# Nanobody design against Metschnikowia holo-[acyl-carrier-protein] synthase

Target: MSMVKAIGVDMVKILRITRILQSTHRDRFLSKVLHKKELEVLARSNPERVLQFVAGSWAAKEAVFKTLDRKDQLRFQFRDWYRYNIEGKPNISRVDSFSSDQFLLSISHDGDHLITTVLRLE

Starting nanobody (both chains are numbered sequentially, not by an antibody scheme): QVQLVESGGGLVQAGDSLRLACAASGITGRIFLMGWFRQAPGKEREYIARIYWDDGDTYYADSVKGRYTISRDNAKNTAYLQMNSLKPEDTANYYCAAKIAEIVGGLALSIVYWGQGTQVTVSS

Predicted complex (target, then binder):
């Protein structure tokens, strides 16, 4: 039986992400936050989809960070993590890891705010 | 249920080539990546190669880079490991692993499956 090892929550103001994506820092920010496979998907996406995906992924990866032990937090890189959906259910996993750790993800937004919750199971 | 079955191991001489296959069956979700590990007697398991399922992007450990090539056939849910210029120190039990996204009990999980292994023995 899996046990909850940690929980992480993050909230982001979507307009903060909008401002970054409209700035000269857009490409640098995206390359640091997103995995290259996520960048490939976004290259074919409309601006509204890009904004929602980036804000959600930033908040999800921040929430993941909060579930990690100190050692892993020191080595944390946003772009090492991959957000995915299966049958409409979001989840997140560390790229290139054959670890059995699970990171359950829920995302909600209302107005200009988006919140993510991550449960780490072992 | 998901099963990984390795094949293609055997006894060969130094300098020979072998091709391993890992066939995945019983998949209800999406394969993220497949990879190969090896374990010699008395040693820890070594991660040697992996391939992303969607775009075929690869990784190799330094110990095998340039001699081994990983590939996949998406239609057959099968990963391959071509091993060239084999050396006695490549002697090991070779294990396949797959990371698969599935729905289990209403939860989206990322599950790692392992094969039973196939023995490769390289004589001098």
């Amino acid at each position: 039986m899996s046990m909850v090892k940690a929980i992480g929550v993050d909230m982001v103001k979507i307009l903060r992400i909008t401002r970054i994506l409209q700035s000269t820092h857009r490409d640098r920010f995206l390359s640091k936050v997103l995995h290259k496979k996520e960048l490939e998907v976004l290259a074919r996406s409309n601006p509204e989809r890009v904004l929602q995906f980036v804000a959600g992924s930033w908040a999800a990866k921040e929430a993941v960070f909060k579930t990690l032990d100190r050692k892993d937090q020191l080595r944390f890189q946003f772009r090492d993590w991959y957000r995915y959906n299966i049958e409409g259910k979001p989840n997140i996993s560390r790229v290139d890891s054959f670890s059995s750790d699970q990171f359950l993800l829920s995302i909600s937004h209302d107005g200009d705010h988006l919140i993510t919750t991550v449960l780490r199971l072992e | 249920q998901v099963q990984l079955v390795e094949s293609g191991g055997g006894l060969v001489q130094a300098g020979d080539s072998l091709r391993l296959a890992c066939a995945a069956s019983g998949i209800t979700g999406r394969i993220f990546l497949m990879g190969w590990f090896r374990q010699a007697p008395g040693k820890e398991r070594e991660y040697i190669a992996r391939i992303y399922w969607d775009d075929g992007d690869t990784y190799y450990a330094d110990s095998v880079k340039g001699r081994y090539t990983i590939s996949r056939d998406n239609a057959k849910n099968t990963a391959y490991l071509q091993m060239n210029s084999l050396k006695p120190e490549d002697t090991a039990n070779y294990y396949c692993a797959a990371k698969i996204a599935e729905i289990v009990g209403g939860l989206a999980l990322s599950i790692v499956y392992w094969g039973q292994g196939t023995q490769v023995t390289v004589s001098s």

All structures and binding effects here, however believable, are computed and not measured.

## CDR3 at target Q102, CDR1 at target F98

The first step, S110K in CDR3, is predicted to bind worse. The original serine hydrogen-bonds through its backbone to target Q102, while the lysine variant has no reliable pose. A long, charged side chain may fit poorly where the main chain lies so close to the target.

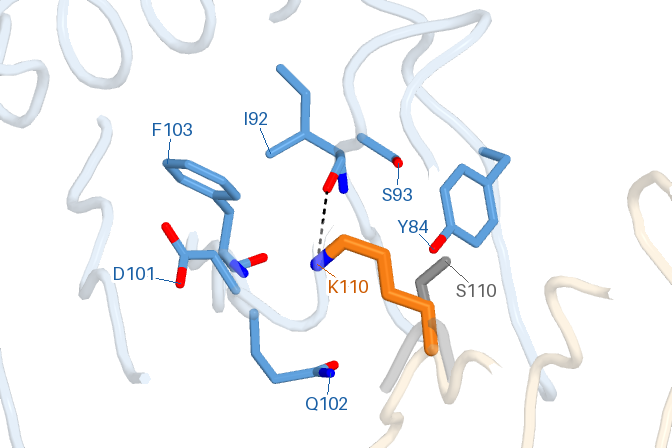
S110K near target Y84, S93 and Q102, with the old side chain gray, the new one orange and target residues blue. In every panel, a dashed line is a polar contact in that particular model; a bond that most other predictions lack is treated as absent in the text.

G35S, in CDR1, is strongly disfavored by the calculation. The glycine only grazes target F98, and with serine the complex cannot be modelled with confidence. The missing side chain may be what leaves room for that ring.

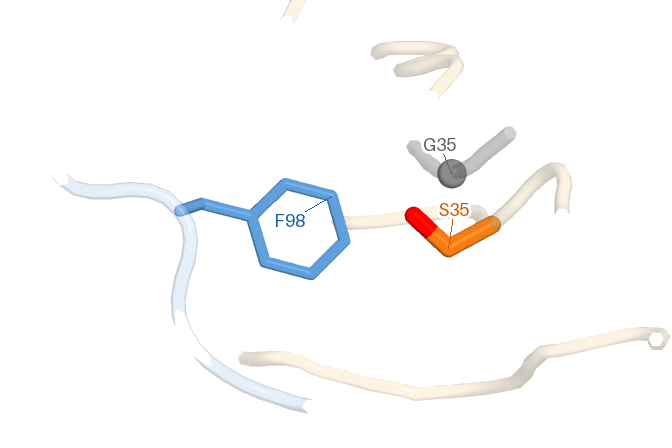
G35S beside target F98.

R30K/G35F/D55A/L109F underperforms badly in silico. In the parent sequence, R30 brushes target N85 and I86, D55 in CDR2 forms a salt bridge with target K37 despite the like-charged E40 nearby, and L109 in CDR3 rests on target Q102. No dependable pose emerges. Filling position 35 is a suspect, given G35S, but the four effects cannot be separated.

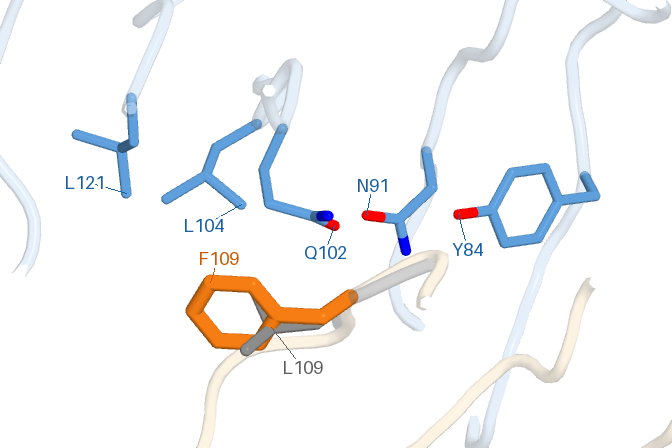
L109F with target Y84, N91, Q102, L104 and L121.

S110T leaves predicted binding about the same. Threonine keeps the backbone bond to target Q102 and adds a hydrogen bond to target Y84, while binder Y52 picks up contacts with target H35. The extra methyl seems tolerable, but the new contacts bring no clear gain, and serine stays.

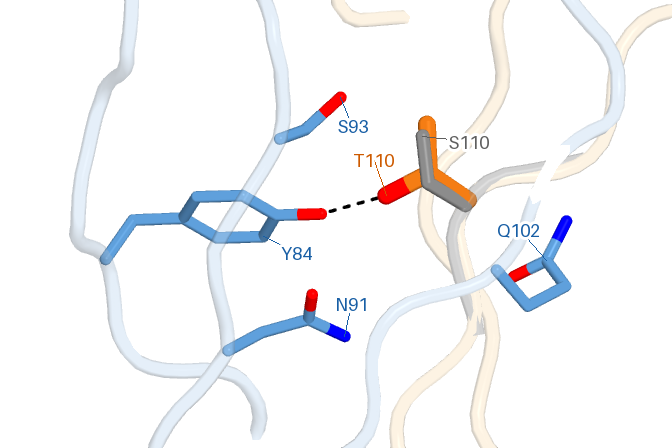
S110T among target Y84, N91, S93 and Q102.

The calculation heavily disfavors R30I/L33Y/G35L/Y52Q. Before the change, L33 in CDR1 lies against target F98, and Y52 in CDR2 packs against target K37 and V95 and hydrogen-bonds to D96. The variant cannot be placed reliably. Losing the ring at 52 or crowding F98 from 33 and 35 could each contribute.

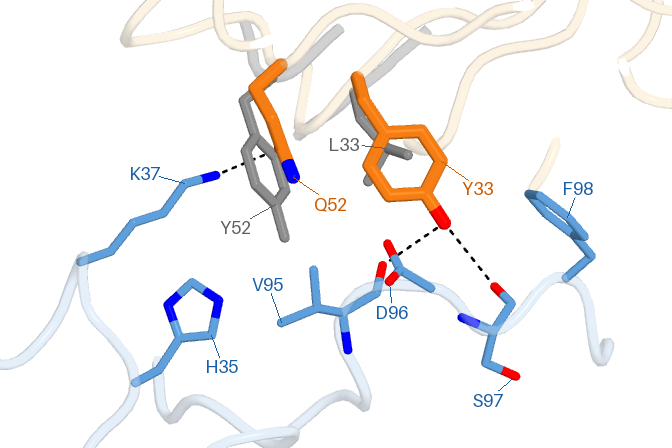
L33Y and Y52Q with target H35, K37 and V95 to F98.

S110I is predicted to bind worse, and no trustworthy pose shows whether the backbone bond to target Q102 survives. Threonine is also branched, so isoleucine's greater bulk, perhaps with its lack of polarity, is a likelier problem than branching. The starting sequence remains the parent.

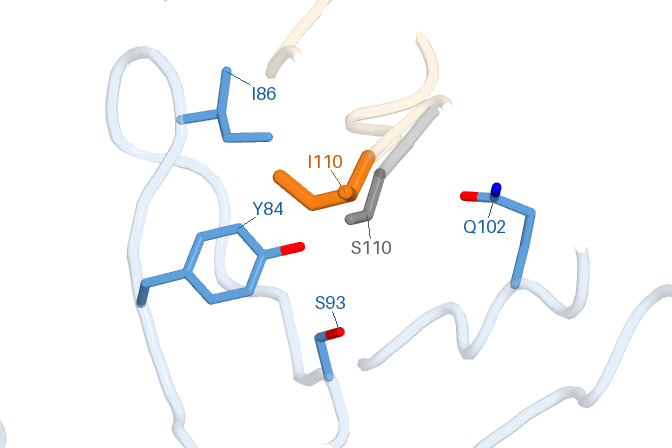
S110I near target Y84, I86, S93 and Q102.

## The CDRs and the target's S93–F98 stretch

R30G/L33R/A101P/G106K outperforms the parent sequence in silico and replaces it. Like leucine, R33 packs against target F98, but it also hydrogen-bonds to S93 and the backbone of R94 and S97. Arginine plausibly suits this spot by pairing a long nonpolar stem with a tip rich in hydrogen-bond donors.

In CDR3, position 101 trades packing on target Y84 for I86, and 106 still only skims target K89. G30 has no lasting contact. Binder F32 gains target I86 and framework Y47 gains target D96, while binder K99 loses its bonds to S93 and S97, and Y52 its bond to D96. R33 changes its contacts most, but no single mutation can be credited.

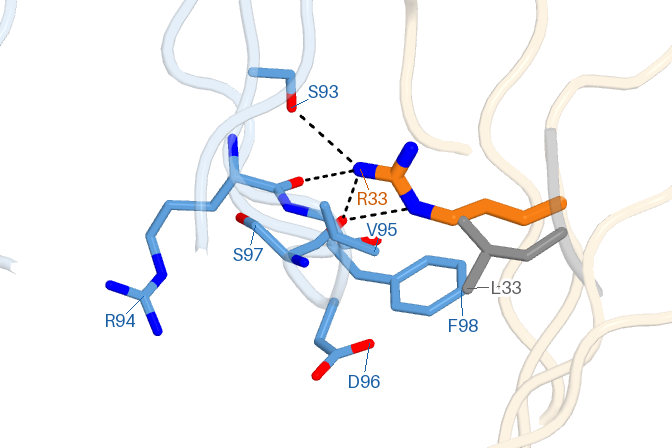
L33R against target residues S93 to F98.

R33Q/D54E/A98P/I103Y is predicted to bind far worse and yields no credible pose. It replaces the arginine just described, lengthens the CDR2 aspartate paired with target K37, puts proline where A98 lightly touches target F98, and enlarges the CDR3 residue resting on target E87. Lost hydrogen bonds or a strained backbone are possible causes, neither tested alone.

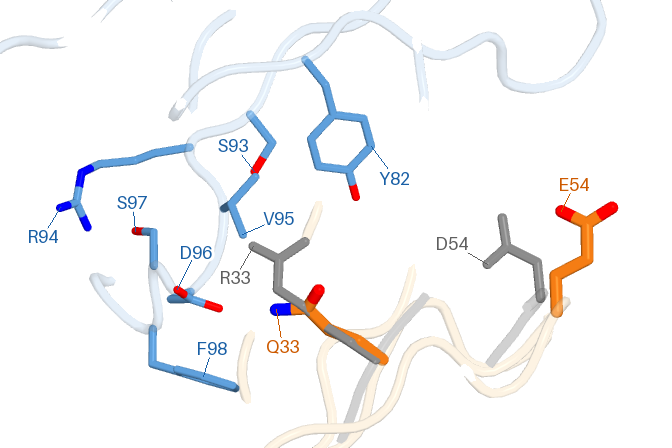
R33Q and D54E with target Y82 and S93 to F98.

G35Y/Y52M/D57E/S110H also falls far below the parent sequence in silico, with no reliable pose. In the parent, Y52 packs against target K37 and V95 and bonds to the V95 backbone, and D57 in CDR2 forms a salt bridge with target K36. Both are altered, and rings enter positions 35 and 110, which already appear short of space. Any of these could be responsible.

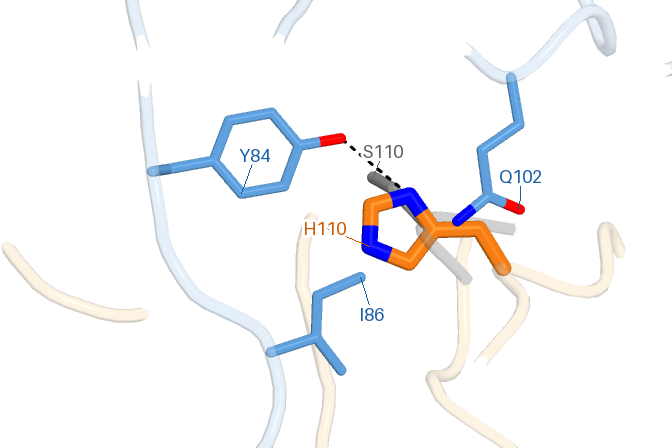
S110H near target Y84, I86 and Q102.

## CDR3 along target Q102 and L104

I111P is favored by the calculation and is carried forward. Either residue makes only slight contact with target Q102, and the differences lie elsewhere. Binder L109 now packs against target L104, and S110 gains hydrogen bonds to target Y84 and Q102, though binder K99 loses one to the backbone of target S99. Proline restricts the main chain and may hold CDR3 in a shape that presents its neighbors well.

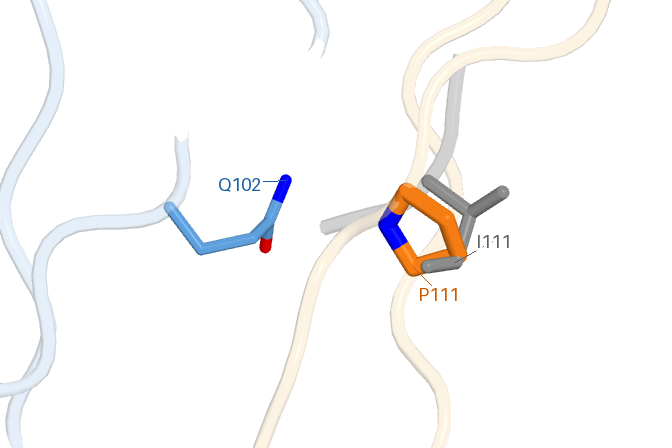
I111P beside target Q102.

With S110A, predicted binding is essentially unchanged, so serine is kept. Alanine gives up the side-chain bonds to target Y84 and Q102 but retains the backbone bond to Q102. Small size thus seems to matter more here than a hydroxyl, and those side-chain bonds probably do not explain the gain from I111P.

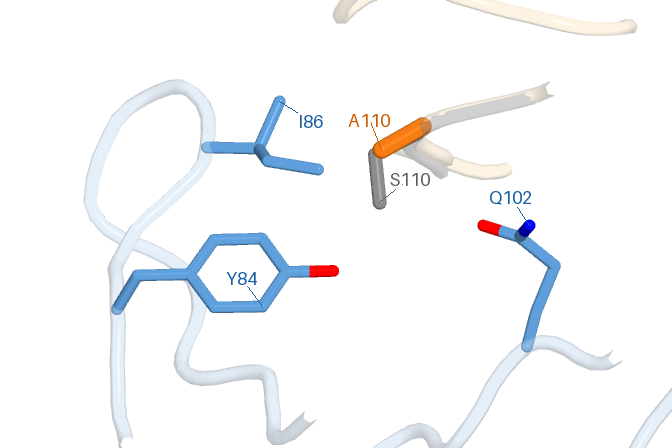
S110A with target Y84, I86 and Q102.

## Around target Y84 and F98

F32L, in CDR1, is predicted to bind better and joins the parent sequence. Phenylalanine packs against target Y84 and I86, leucine against Y84 alone, and binder S110 loses its side-chain bond to target Q102. The contacts do not account for the gain, though a smaller nonpolar residue may settle more easily against Y84.

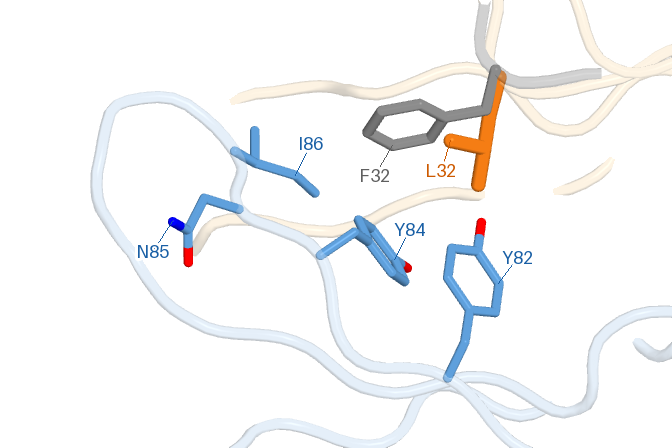
F32L next to target Y82, Y84, N85 and I86.

A97V, at the base of CDR3, makes no clear difference in silico and is not kept. Both residues pack against target F98, and binder K99 now does so too. There appears to be room for valine, but little to gain from it.

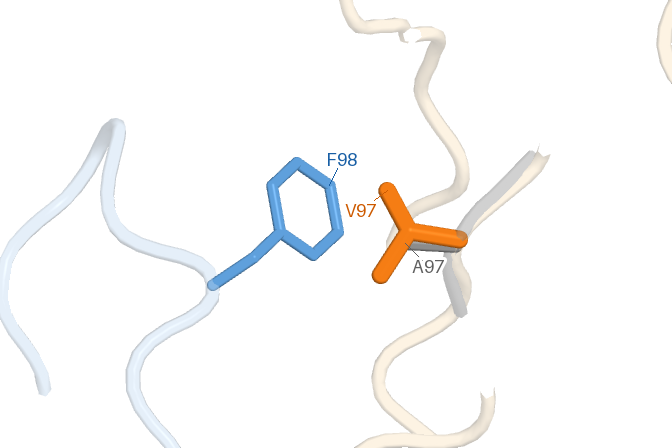
A97V against target F98.

L32M/M34F/Y52W/K99R is strongly disfavored by the calculation. M32 still lies on target Y84, and position 34 in CDR1 still just grazes target F98. R99 bonds to the backbone of target S97 and S99, which lysine only brushes. W52 keeps the packing on target K37 and Y82 but loses both the packing and the hydrogen bond to V95. Binder Y47 also loses its bond to target D96, and L109 its packing on target Q102. A poorer fit around V95 and D96 may outweigh the new bonds, but the cause is not isolated.

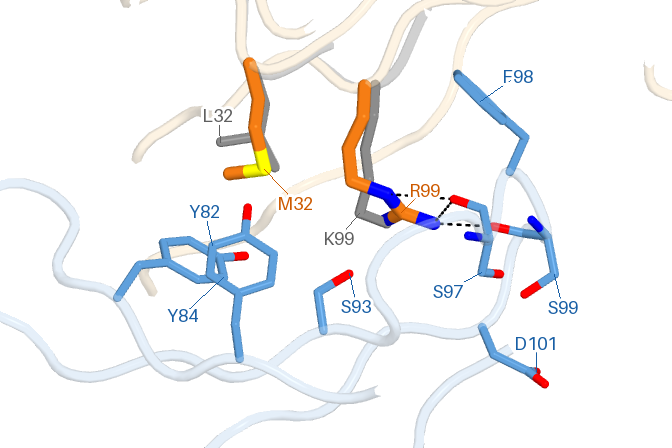
K99R and L32M with target Y82, Y84, S93, S97 to S99 and D101.

R33H alone is predicted to bind far worse. Histidine keeps the packing on target F98 and the bond to the S97 backbone, but loses those to S93 and R94. Binder Y47 and Y52 also lose their bonds to the backbone of target D96 and V95, and Y52 no longer packs against target Y82. Arginine's reach probably helps seat this whole loop, although the result does not reveal its share of the earlier four-mutation gain.

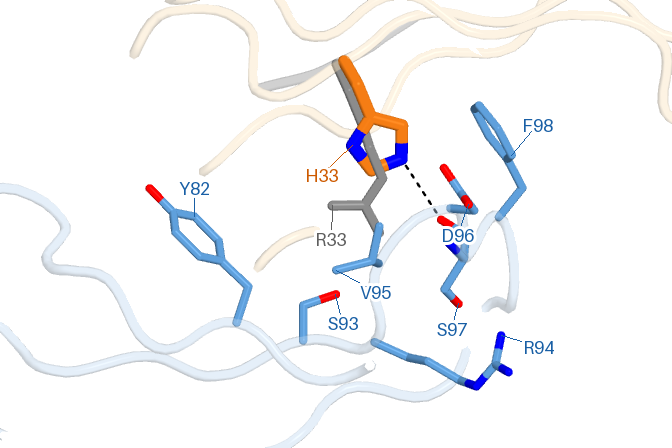
R33H with target Y82 and S93 to F98.

## The interface as a whole

The best design carries R30G/F32L/L33R/A101P/G106K/I111P. It has a confidently modelled interface and is predicted to bind far better than the start.

Final sequence: QVQLVESGGGLVQAGDSLRLACAASGITGGILRMGWFRQAPGKEREYIARIYWDDGDTYYADSVKGRYTISRDNAKNTAYLQMNSLKPEDTANYYCAAKIPEIVGKLALSPVYWGQGTQVTVSS

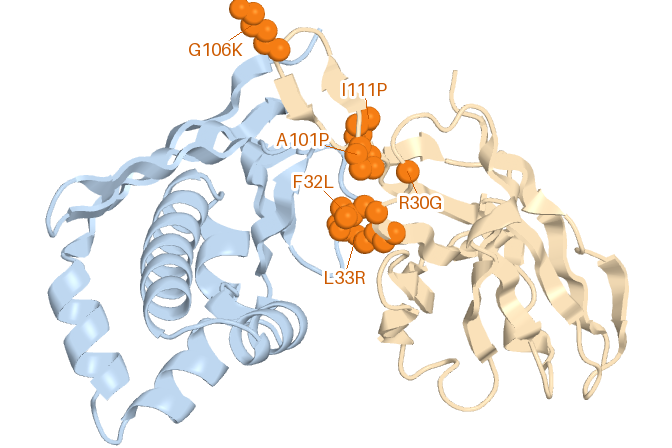
The final complex, with the target pale blue, the binder pale orange and side chains that differ from the start as orange spheres.

The predictions favor enclosing target F98 with binder R33, F37, Y47, R50, A97 and V112. Position 33 does best with arginine, a long donor that also reaches target S93 and the neighboring backbone, and position 35 with glycine.

In CDR2, the model pairs R50 with target D96, D54 and D55 with target K37, and D57 with target K36, while Y52 covers target K37, Y82 and V95. None is mutated alone, so their individual value is uncertain.

Along the target's strands, the predictions favor leucine over phenylalanine at binder position 32, a small residue at 110 (serine, threonine or alanine) and proline at 111. Binder P101, I103, A108 and L109 supply nonpolar packing, and the backbones of A108 and S110 bond to target N91 and Q102.

The calculation disfavors adding a side chain at 35, placing lysine or isoleucine at 110, and shortening R33 to histidine. Extra contacts alone do not ensure better predicted binding.